Engineer: Which surface does this nanobody cover on its target, a bacterial carboxymuconolactone decarboxylase-like domain-containing protein?

The target sequence is MKKYNPRLQAAIFEVVDNQMSAGDPPETKETFERLLGEGFSKEDVKKLIGQAICVEIYCIGKYREEFDRERYIRNLRNLPKEPEE

The starting nanobody is QVQLQESGGGLVQAGGSLRLSCAASGGTFSRYTMGWFRQAPGKEREFVAASQRLFSQTWYADSVRGRFTISRDNAKNTVYLEMNSLKPEDTAVYYCAAASDLNIFVKAPEAYDFWGQGTQVTVSS

This is the structural model for those sequences.
Amino acid sequence: MKKYNPRLQAAIFEVVDNQMSAGDPPETKETFERLLGEGFSKEDVKKLIGQAICVEIYCIGKYREEFDRERYIRNLRNLPKEPEE
Amino acid sequence: QVQLQESGGGLVQAGGSLRLSCAASGGTFSRYTMGWFRQAPGKEREFVAASQRLFSQTWYADSVRGRFTISRDNAKNTVYLEMNSLKPEDTAVYYCAAASDLNIFVKAPEAYDFWGQGTQVTVSS
Repeated sequence: MKKYNPRLQAAIFEVVDNQMSAGDPPETKETFERLLGEGFSKEDVKKLIGQAICVEIYCIGKYREEFDRERYIRNLRNLPKEPEE
Repeated sequence: QVQLQESGGGLVQAGGSLRLSCAASGGTFSRYTMGWFRQAPGKEREFVAASQRLFSQTWYADSVRGRFTISRDNAKNTVYLEMNSLKPEDTAVYYCAAASDLNIFVKAPEAYDFWGQGTQVTVSS
């Protein structure tokens, strides 16, 4: 994400919060807690998870794909490494 | 163009249950994020629940979490809102709404393109 849109960031953070509240996927909360333990701030953790969310939005929009749960989870587990398509 | 019709509203005592339905026609239902909103007299329309298409996930307002359940049946082009443990403050007109499958502004009424006419839910003490 080269340029921040505050409304877009807020919406992405809400997606992260909803996944954690729902426990779906469970890996989102697991990743959140892991990255906090590695020393990242709460805001930075949501930004990192947000990068994986943005890959899914991009792939669905550009390639007309369905949400790829396995790719999303793989990218979550590899954070803070930049998520891959 | 999508047309939405809510049903299942009515009068129920506090602590009771009610199930709302929203039938969709004129579009490809399976590609829409479907939401439920409600509006009490003199108040702004507020978010209740959504079945988000983008991530195949459900969303709930904090005030209804644990009491309301949204579900969808793509074969019947219908979204449901099961309401349990109803309270007088749940009294409102309930609206079904539809938005693009790419919508991430799930709780924002302005992000929804199509709206039903509403169904009244009244919860008495």

Analyst: A largely helical patch, where the target's A11, V15, I57 and I60 lie among charged residues such as R7, E14 and E66. The binder covers it mainly with CDR2 and CDR3. Numbering is sequential along each chain, not by an antibody scheme. All structures and effects on binding here are computed estimates, not measurements.

Engineer: Would L54→Y with L102→F likely compromise the binder's hold?

Analyst: Yes, severely, by prediction. L54 in CDR2 and L102 in CDR3 both rest on the target's I60, with L102 also covering its G61. With both changes, no reliable binding pose emerges. The rings may crowd that spot, but neither can be blamed alone.

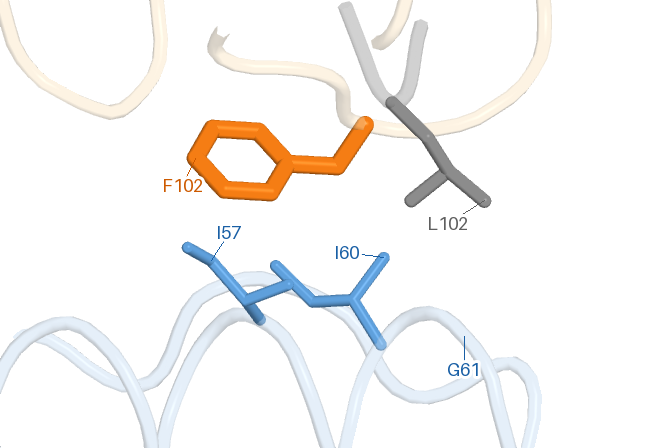
L102→F near the target's I57, I60 and G61, with the old side chain gray, the new one orange and target residues blue. The close-ups each come from a single predicted structure, whose polar contacts are dashed; the text follows the consensus of the predictions, so the two can differ.

Engineer: Should I expect L54→N to leave binding intact, or alter it?

Analyst: Expect it to be much worse. Leucine's contact with the target's I60 gives way to an uncertain placement of the whole binder. Asparagine is similar in size, so its polar amide probably suits this greasy spot poorly.

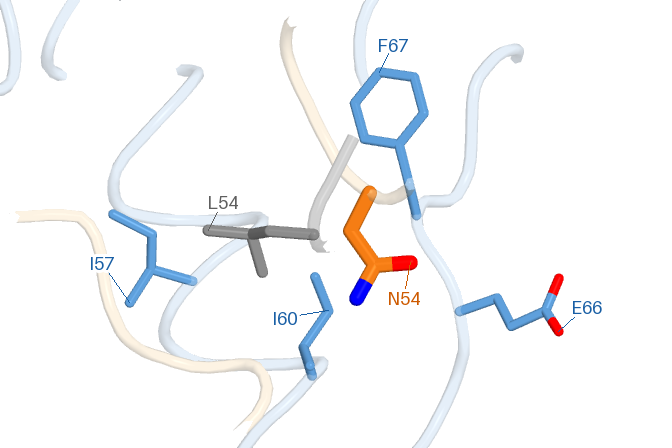
L54→N beside the target's I57, I60, E66 and F67.

Engineer: After L54→E and F105→N, does the binder bind more or less avidly?

Analyst: Far less avidly, the prediction suggests. In the parent, the best design so far, L54 meets the target's I60, and F105 in CDR3 covers its R7, L8 and A11. The variant has no dependable pose, plausibly because both hydrophobic side chains turn polar.

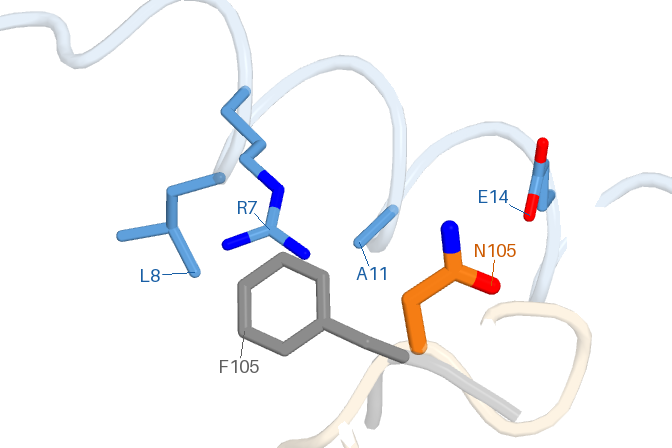
F105→N, laid onto the parent's pose, near the target's R7, L8, A11 and E14.

Engineer: Is L54→V likely to loosen the hold?

Analyst: Yes, the predicted hold weakens. The binder still docks, but valine only grazes the target's I57 and I60, whereas leucine sits firmly against I60. Reach seems to matter here as well as hydrophobicity.

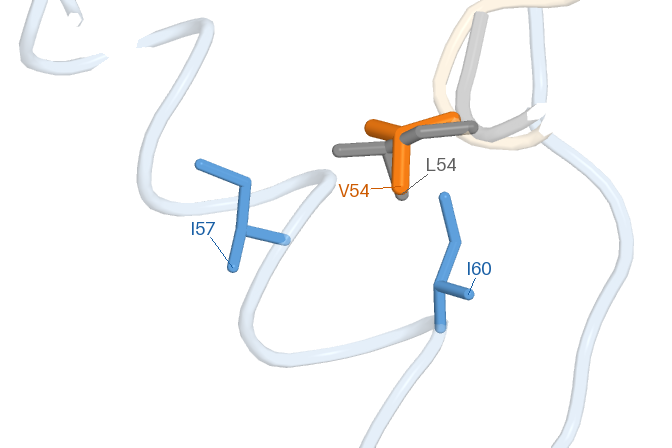
L54→V beside the target's I57 and I60.

Engineer: Does I104→M leave binding as it is, or shift it?

Analyst: It shifts predicted binding for the worse. I104 in CDR3 contacts the target's A11 and I57, and methionine keeps those while adding its L8 and I12. The contacts don't explain the decline, though ordering a more flexible side chain may carry a cost.

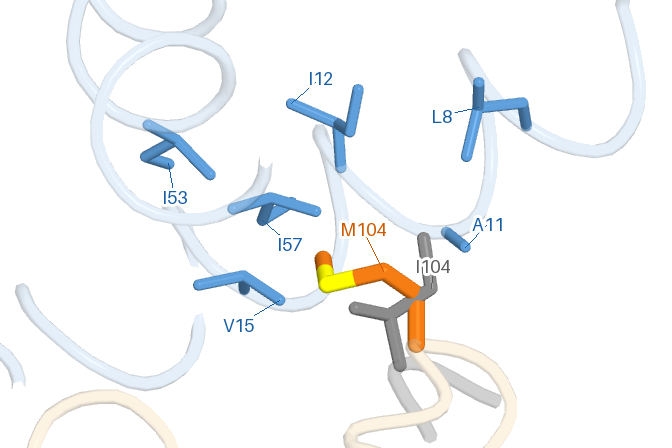
I104→M among the target's L8, A11, I12 and I57.

Engineer: After W59→Y with F105→P, is binding more or less avid?

Analyst: Much less avid, as modelled. W59 in CDR2 lies across the target's E14, V15 and N18, and F105 across its R7, L8 and A11. The variant cannot be placed reliably. A smaller ring at 59, a proline constraining CDR3, or both could be responsible.

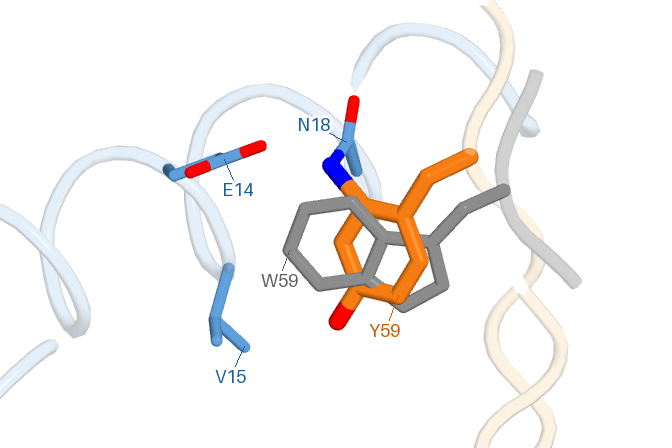
W59→Y against the target's E14, V15 and N18.

Engineer: Would R31→W with W59→L compromise the hold?

Analyst: Yes, the computed loss is large. R31 in CDR1 sits near the target's R64, so replacing it could ease repulsion, but W59's broad contact with the helix is given up too. No trustworthy pose remains, and this pair doesn't separate the effects.

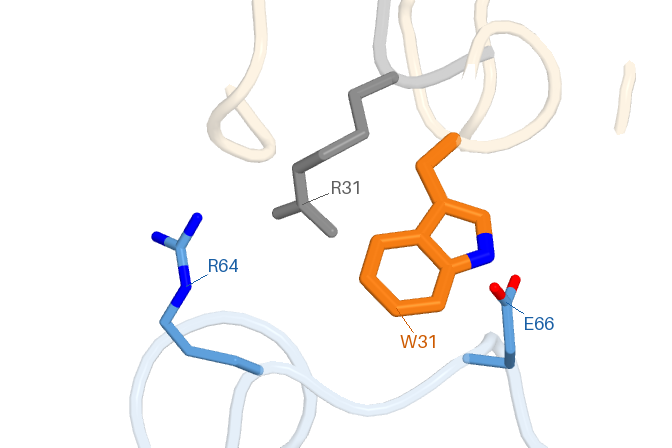
R31→W near the target's R64 and E66.

Engineer: Should I expect binding to stay intact with L54→S and W59→F?

Analyst: No, expect it to be far worse. The parent's L54 meets the target's I60, and W59 its E14, V15 and N18. Both replacements are smaller and may cover too little, leaving the docking unresolved.

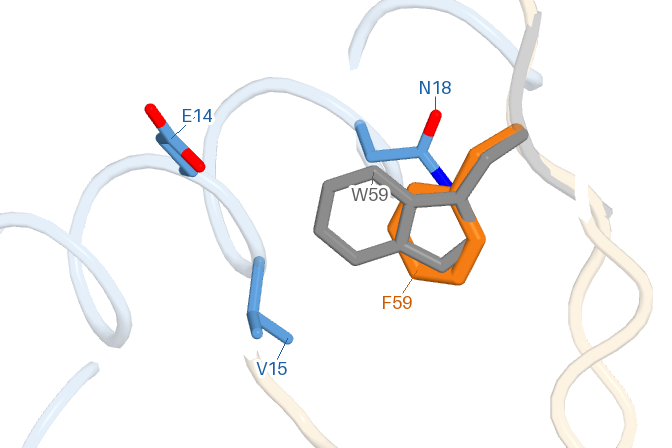
W59→F, laid onto the parent's pose, by the target's E14, V15 and N18.

Engineer: With W59→L alone, does it bind more or less avidly?

Analyst: Far less avidly, by prediction, and with no settled pose. This change suffices for a large loss without R31→W. Leucine is hydrophobic, but presumably cannot span the target's E14, V15 and N18 as the flat indole does.

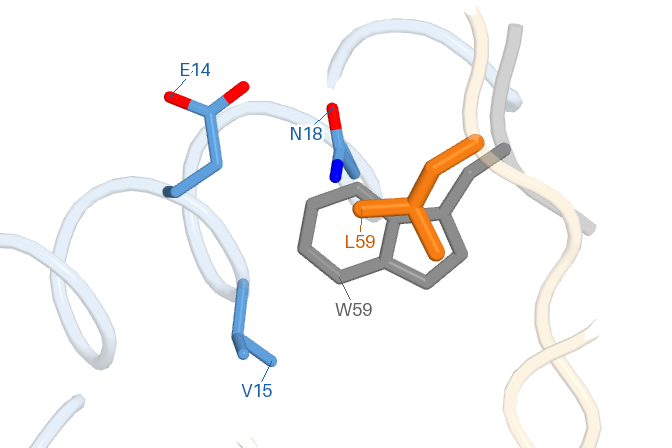
W59→L against the target's E14, V15 and N18.

Engineer: Would R31→I with I104→A likely weaken the hold?

Analyst: Yes, a steep drop is predicted, and the binder's position becomes uncertain. R31→I removes a like charge near the target's R64, while I104→A trims the side chain resting on its A11 and I57. A cavity is a plausible cause, though neither change is isolated.

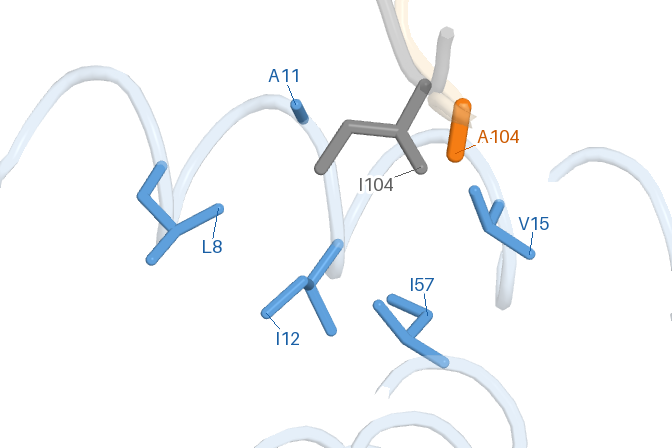
I104→A, laid onto the parent's pose, among the target's A11, I12, V15 and I57.

Engineer: Should F55→L leave binding intact, or alter it?

Analyst: Alter it for the better, by prediction, and this variant becomes the parent. F55 in CDR2 contacts the target's V15, I53 and F67. Leucine keeps V15 and F67 and meets the target's E56 instead of I53. A smaller nonpolar side chain may settle more easily between the helices.

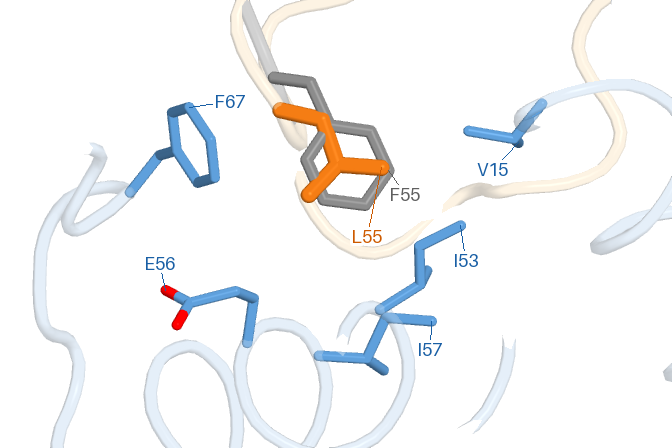
F55→L among the target's V15, I53, E56 and F67.

Engineer: After F105→I on that parent, is binding more or less avid?

Analyst: Less avid, as computed. Isoleucine keeps the target's R7 but loses its L8 and A11, suggesting the ring's reach matters. Elsewhere, the binder's Q57 leaves the target's Q19 and D24, and W59 leaves its V15. New contacts from the binder's R31 and L54 apparently don't compensate.

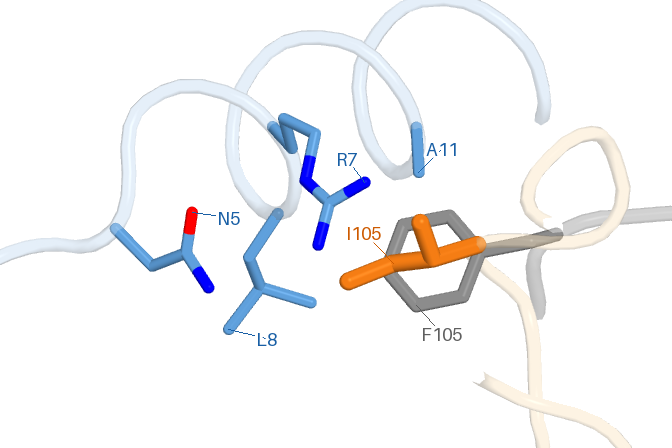
F105→I near the target's N5, R7, L8 and A11.

Engineer: Is D101→F likely to compromise the hold?

Analyst: Yes, the predicted hold is far weaker. In the parent, D101 in CDR3 forms a salt bridge with the target's R64. Phenylalanine removes the charge and adds bulk, either of which might explain why no convincing pose appears.

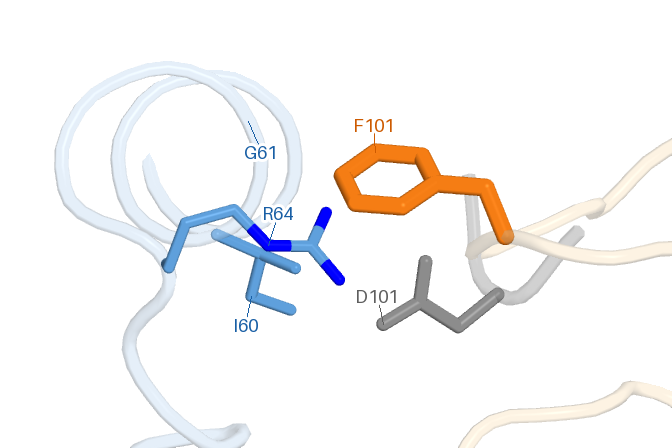
D101→F, laid onto the parent's pose, near the target's I60, G61 and R64.

Engineer: Do L102→F and F105→Y leave binding intact, or shift it?

Analyst: They shift modelled binding for the worse. F102 meets the target's I57 and I60 rather than I60 and G61, while Y105 keeps phenylalanine's partners. The binder seems to shift: R31 and L54 gain the target's R64 and E66 respectively, but L55 loses its F67, and Q57 its Q19 and D24. Either change could be behind this.

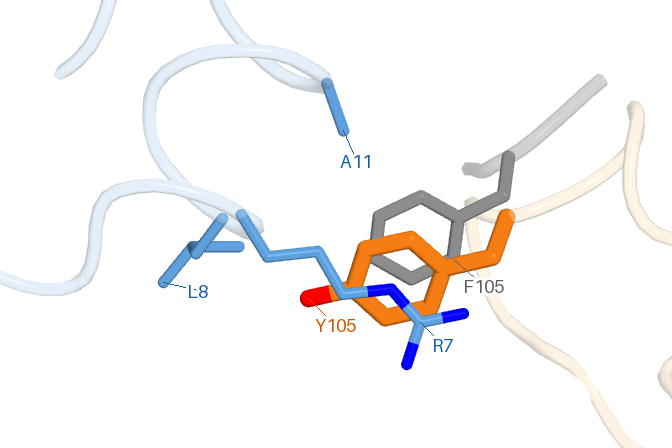
F105→Y against the target's R7, L8 and A11.

Engineer: After L102→D and K107→T, does it bind more or less avidly?

Analyst: More avidly, the prediction suggests, so both join F55→L in the parent. D102 gives up leucine's contact with the target's I60 and G61 and finds no consistent partner. Also in CDR3, T107 hydrogen-bonds to the target's E14, which lysine only brushes. That bond may outweigh the lost packing, but neither change can take the credit alone.

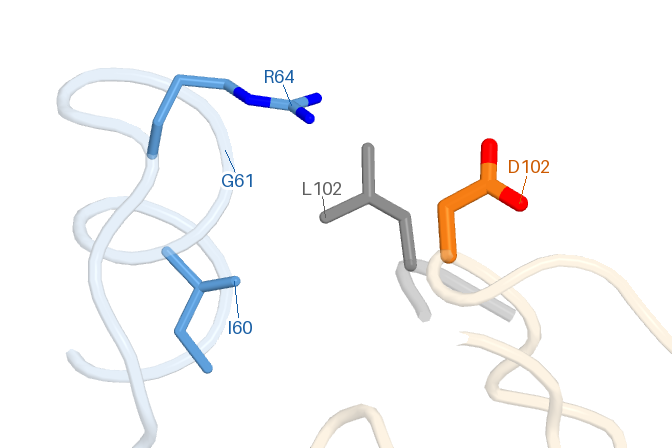
L102→D near the target's I60, G61 and R64.

Engineer: Would W59→Y by itself loosen this parent's hold?

Analyst: Yes, greatly, as modelled. Tyrosine keeps the target's N18 but loses its E14 and V15. Being aromatic seems insufficient without tryptophan's breadth.

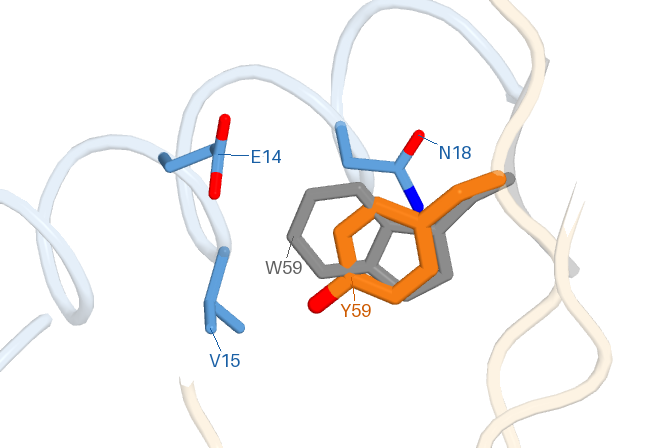
W59→Y beside the target's E14, V15 and N18.

Engineer: Should I expect S56→R with I104→L to preserve binding, or alter it?

Analyst: Expect it to worsen. S56 in CDR2 only skims the target's F67, whereas arginine lies against it and forms a salt bridge with its E66. However, this parent's I104 contacts the target's A11, I12, V15 and I57, and leucine retains only A11 and I57. The binder's T107 and E110 also lose their bonds to the target's E14 and R7. These losses apparently outweigh the gains, though the changes aren't separated.

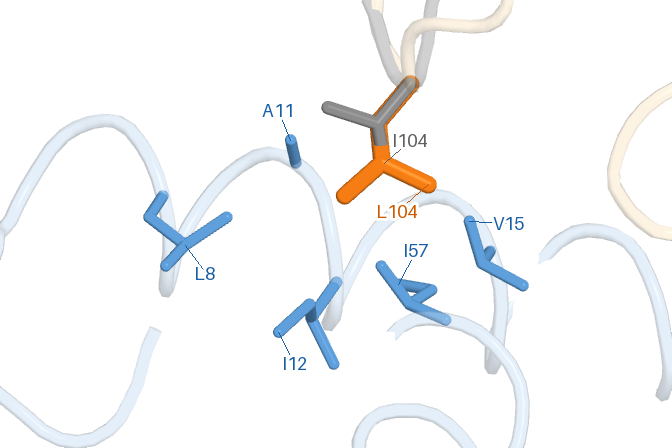
I104→L among the target's A11, I12, V15 and I57.

Engineer: After W59→T, is binding more or less avid?

Analyst: Far less avid, by prediction, with no clear docking position. Threonine is probably much too short to replace the indole across the target's E14, V15 and N18.

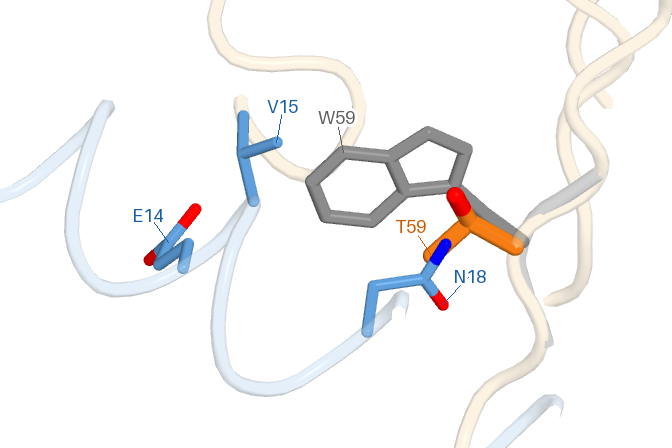
W59→T, laid onto the parent's pose, by the target's E14, V15 and N18.

Engineer: Would L55→D with S56→N likely compromise the hold?

Analyst: Yes, the expected loss is large. The parent's L55 nestles against the target's V15 and F67, with S56 just reaching F67, and the variant has no reliable pose. Burying aspartate there is probably costly, although S56→N may contribute.

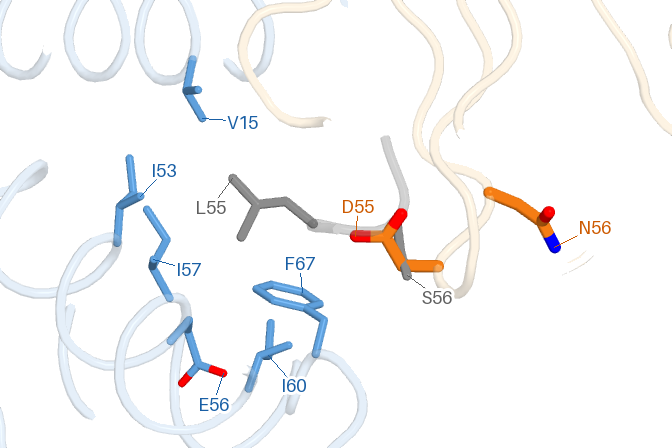
L55→D and S56→N, laid onto the parent's pose, near the target's V15, E56 and F67.

Engineer: Which design comes out best overall?

Analyst: The one carrying F55→L, L102→D and K107→T. It is predicted to bind far better than the start, with a confidently modelled interface.

Its sequence is QVQLQESGGGLVQAGGSLRLSCAASGGTFSRYTMGWFRQAPGKEREFVAASQRLLSQTWYADSVRGRFTISRDNAKNTVYLEMNSLKPEDTAVYYCAAASDDNIFVTAPEAYDFWGQGTQVTVSS

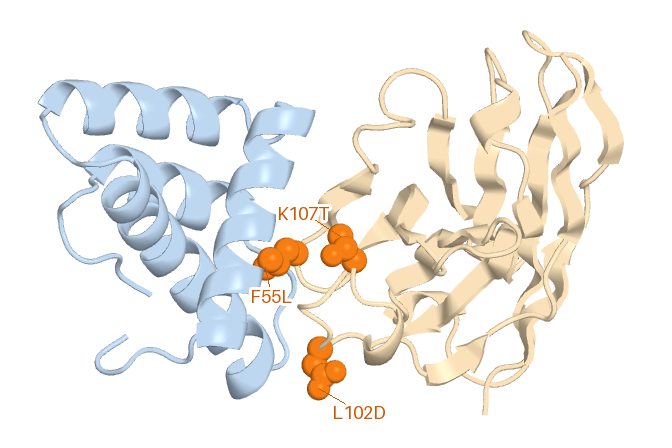
The whole final complex, with the target pale blue, the binder pale orange and the side chains that differ from the start as orange spheres.

Engineer: So what does this target want from a binder?

Analyst: The predictions favor closely fitted hydrophobic side chains. In CDR2, that means the broad W59 over the target's E14, V15 and N18, L54 reaching its I60, and leucine rather than phenylalanine at 55 against its V15 and F67. In CDR3, they favor the branched I104 among the target's A11, I12, V15 and I57, and the F105 ring over its R7 and A11.

Around that core, the binder's Q57 rests on the target's Q19, the T58 backbone bonds to its N18, T107 bonds to its E14, and E110 pairs with its R7. Aspartate is favored over phenylalanine at binder position 101, and 102 need not be hydrophobic, at least alongside T107.

The predictions argue against shrinking W59, shortening L54 or making it polar, and assuming that similar hydrophobic residues are interchangeable at 104 or 105. They favor keeping the fit of the whole interface over adding contacts at one spot.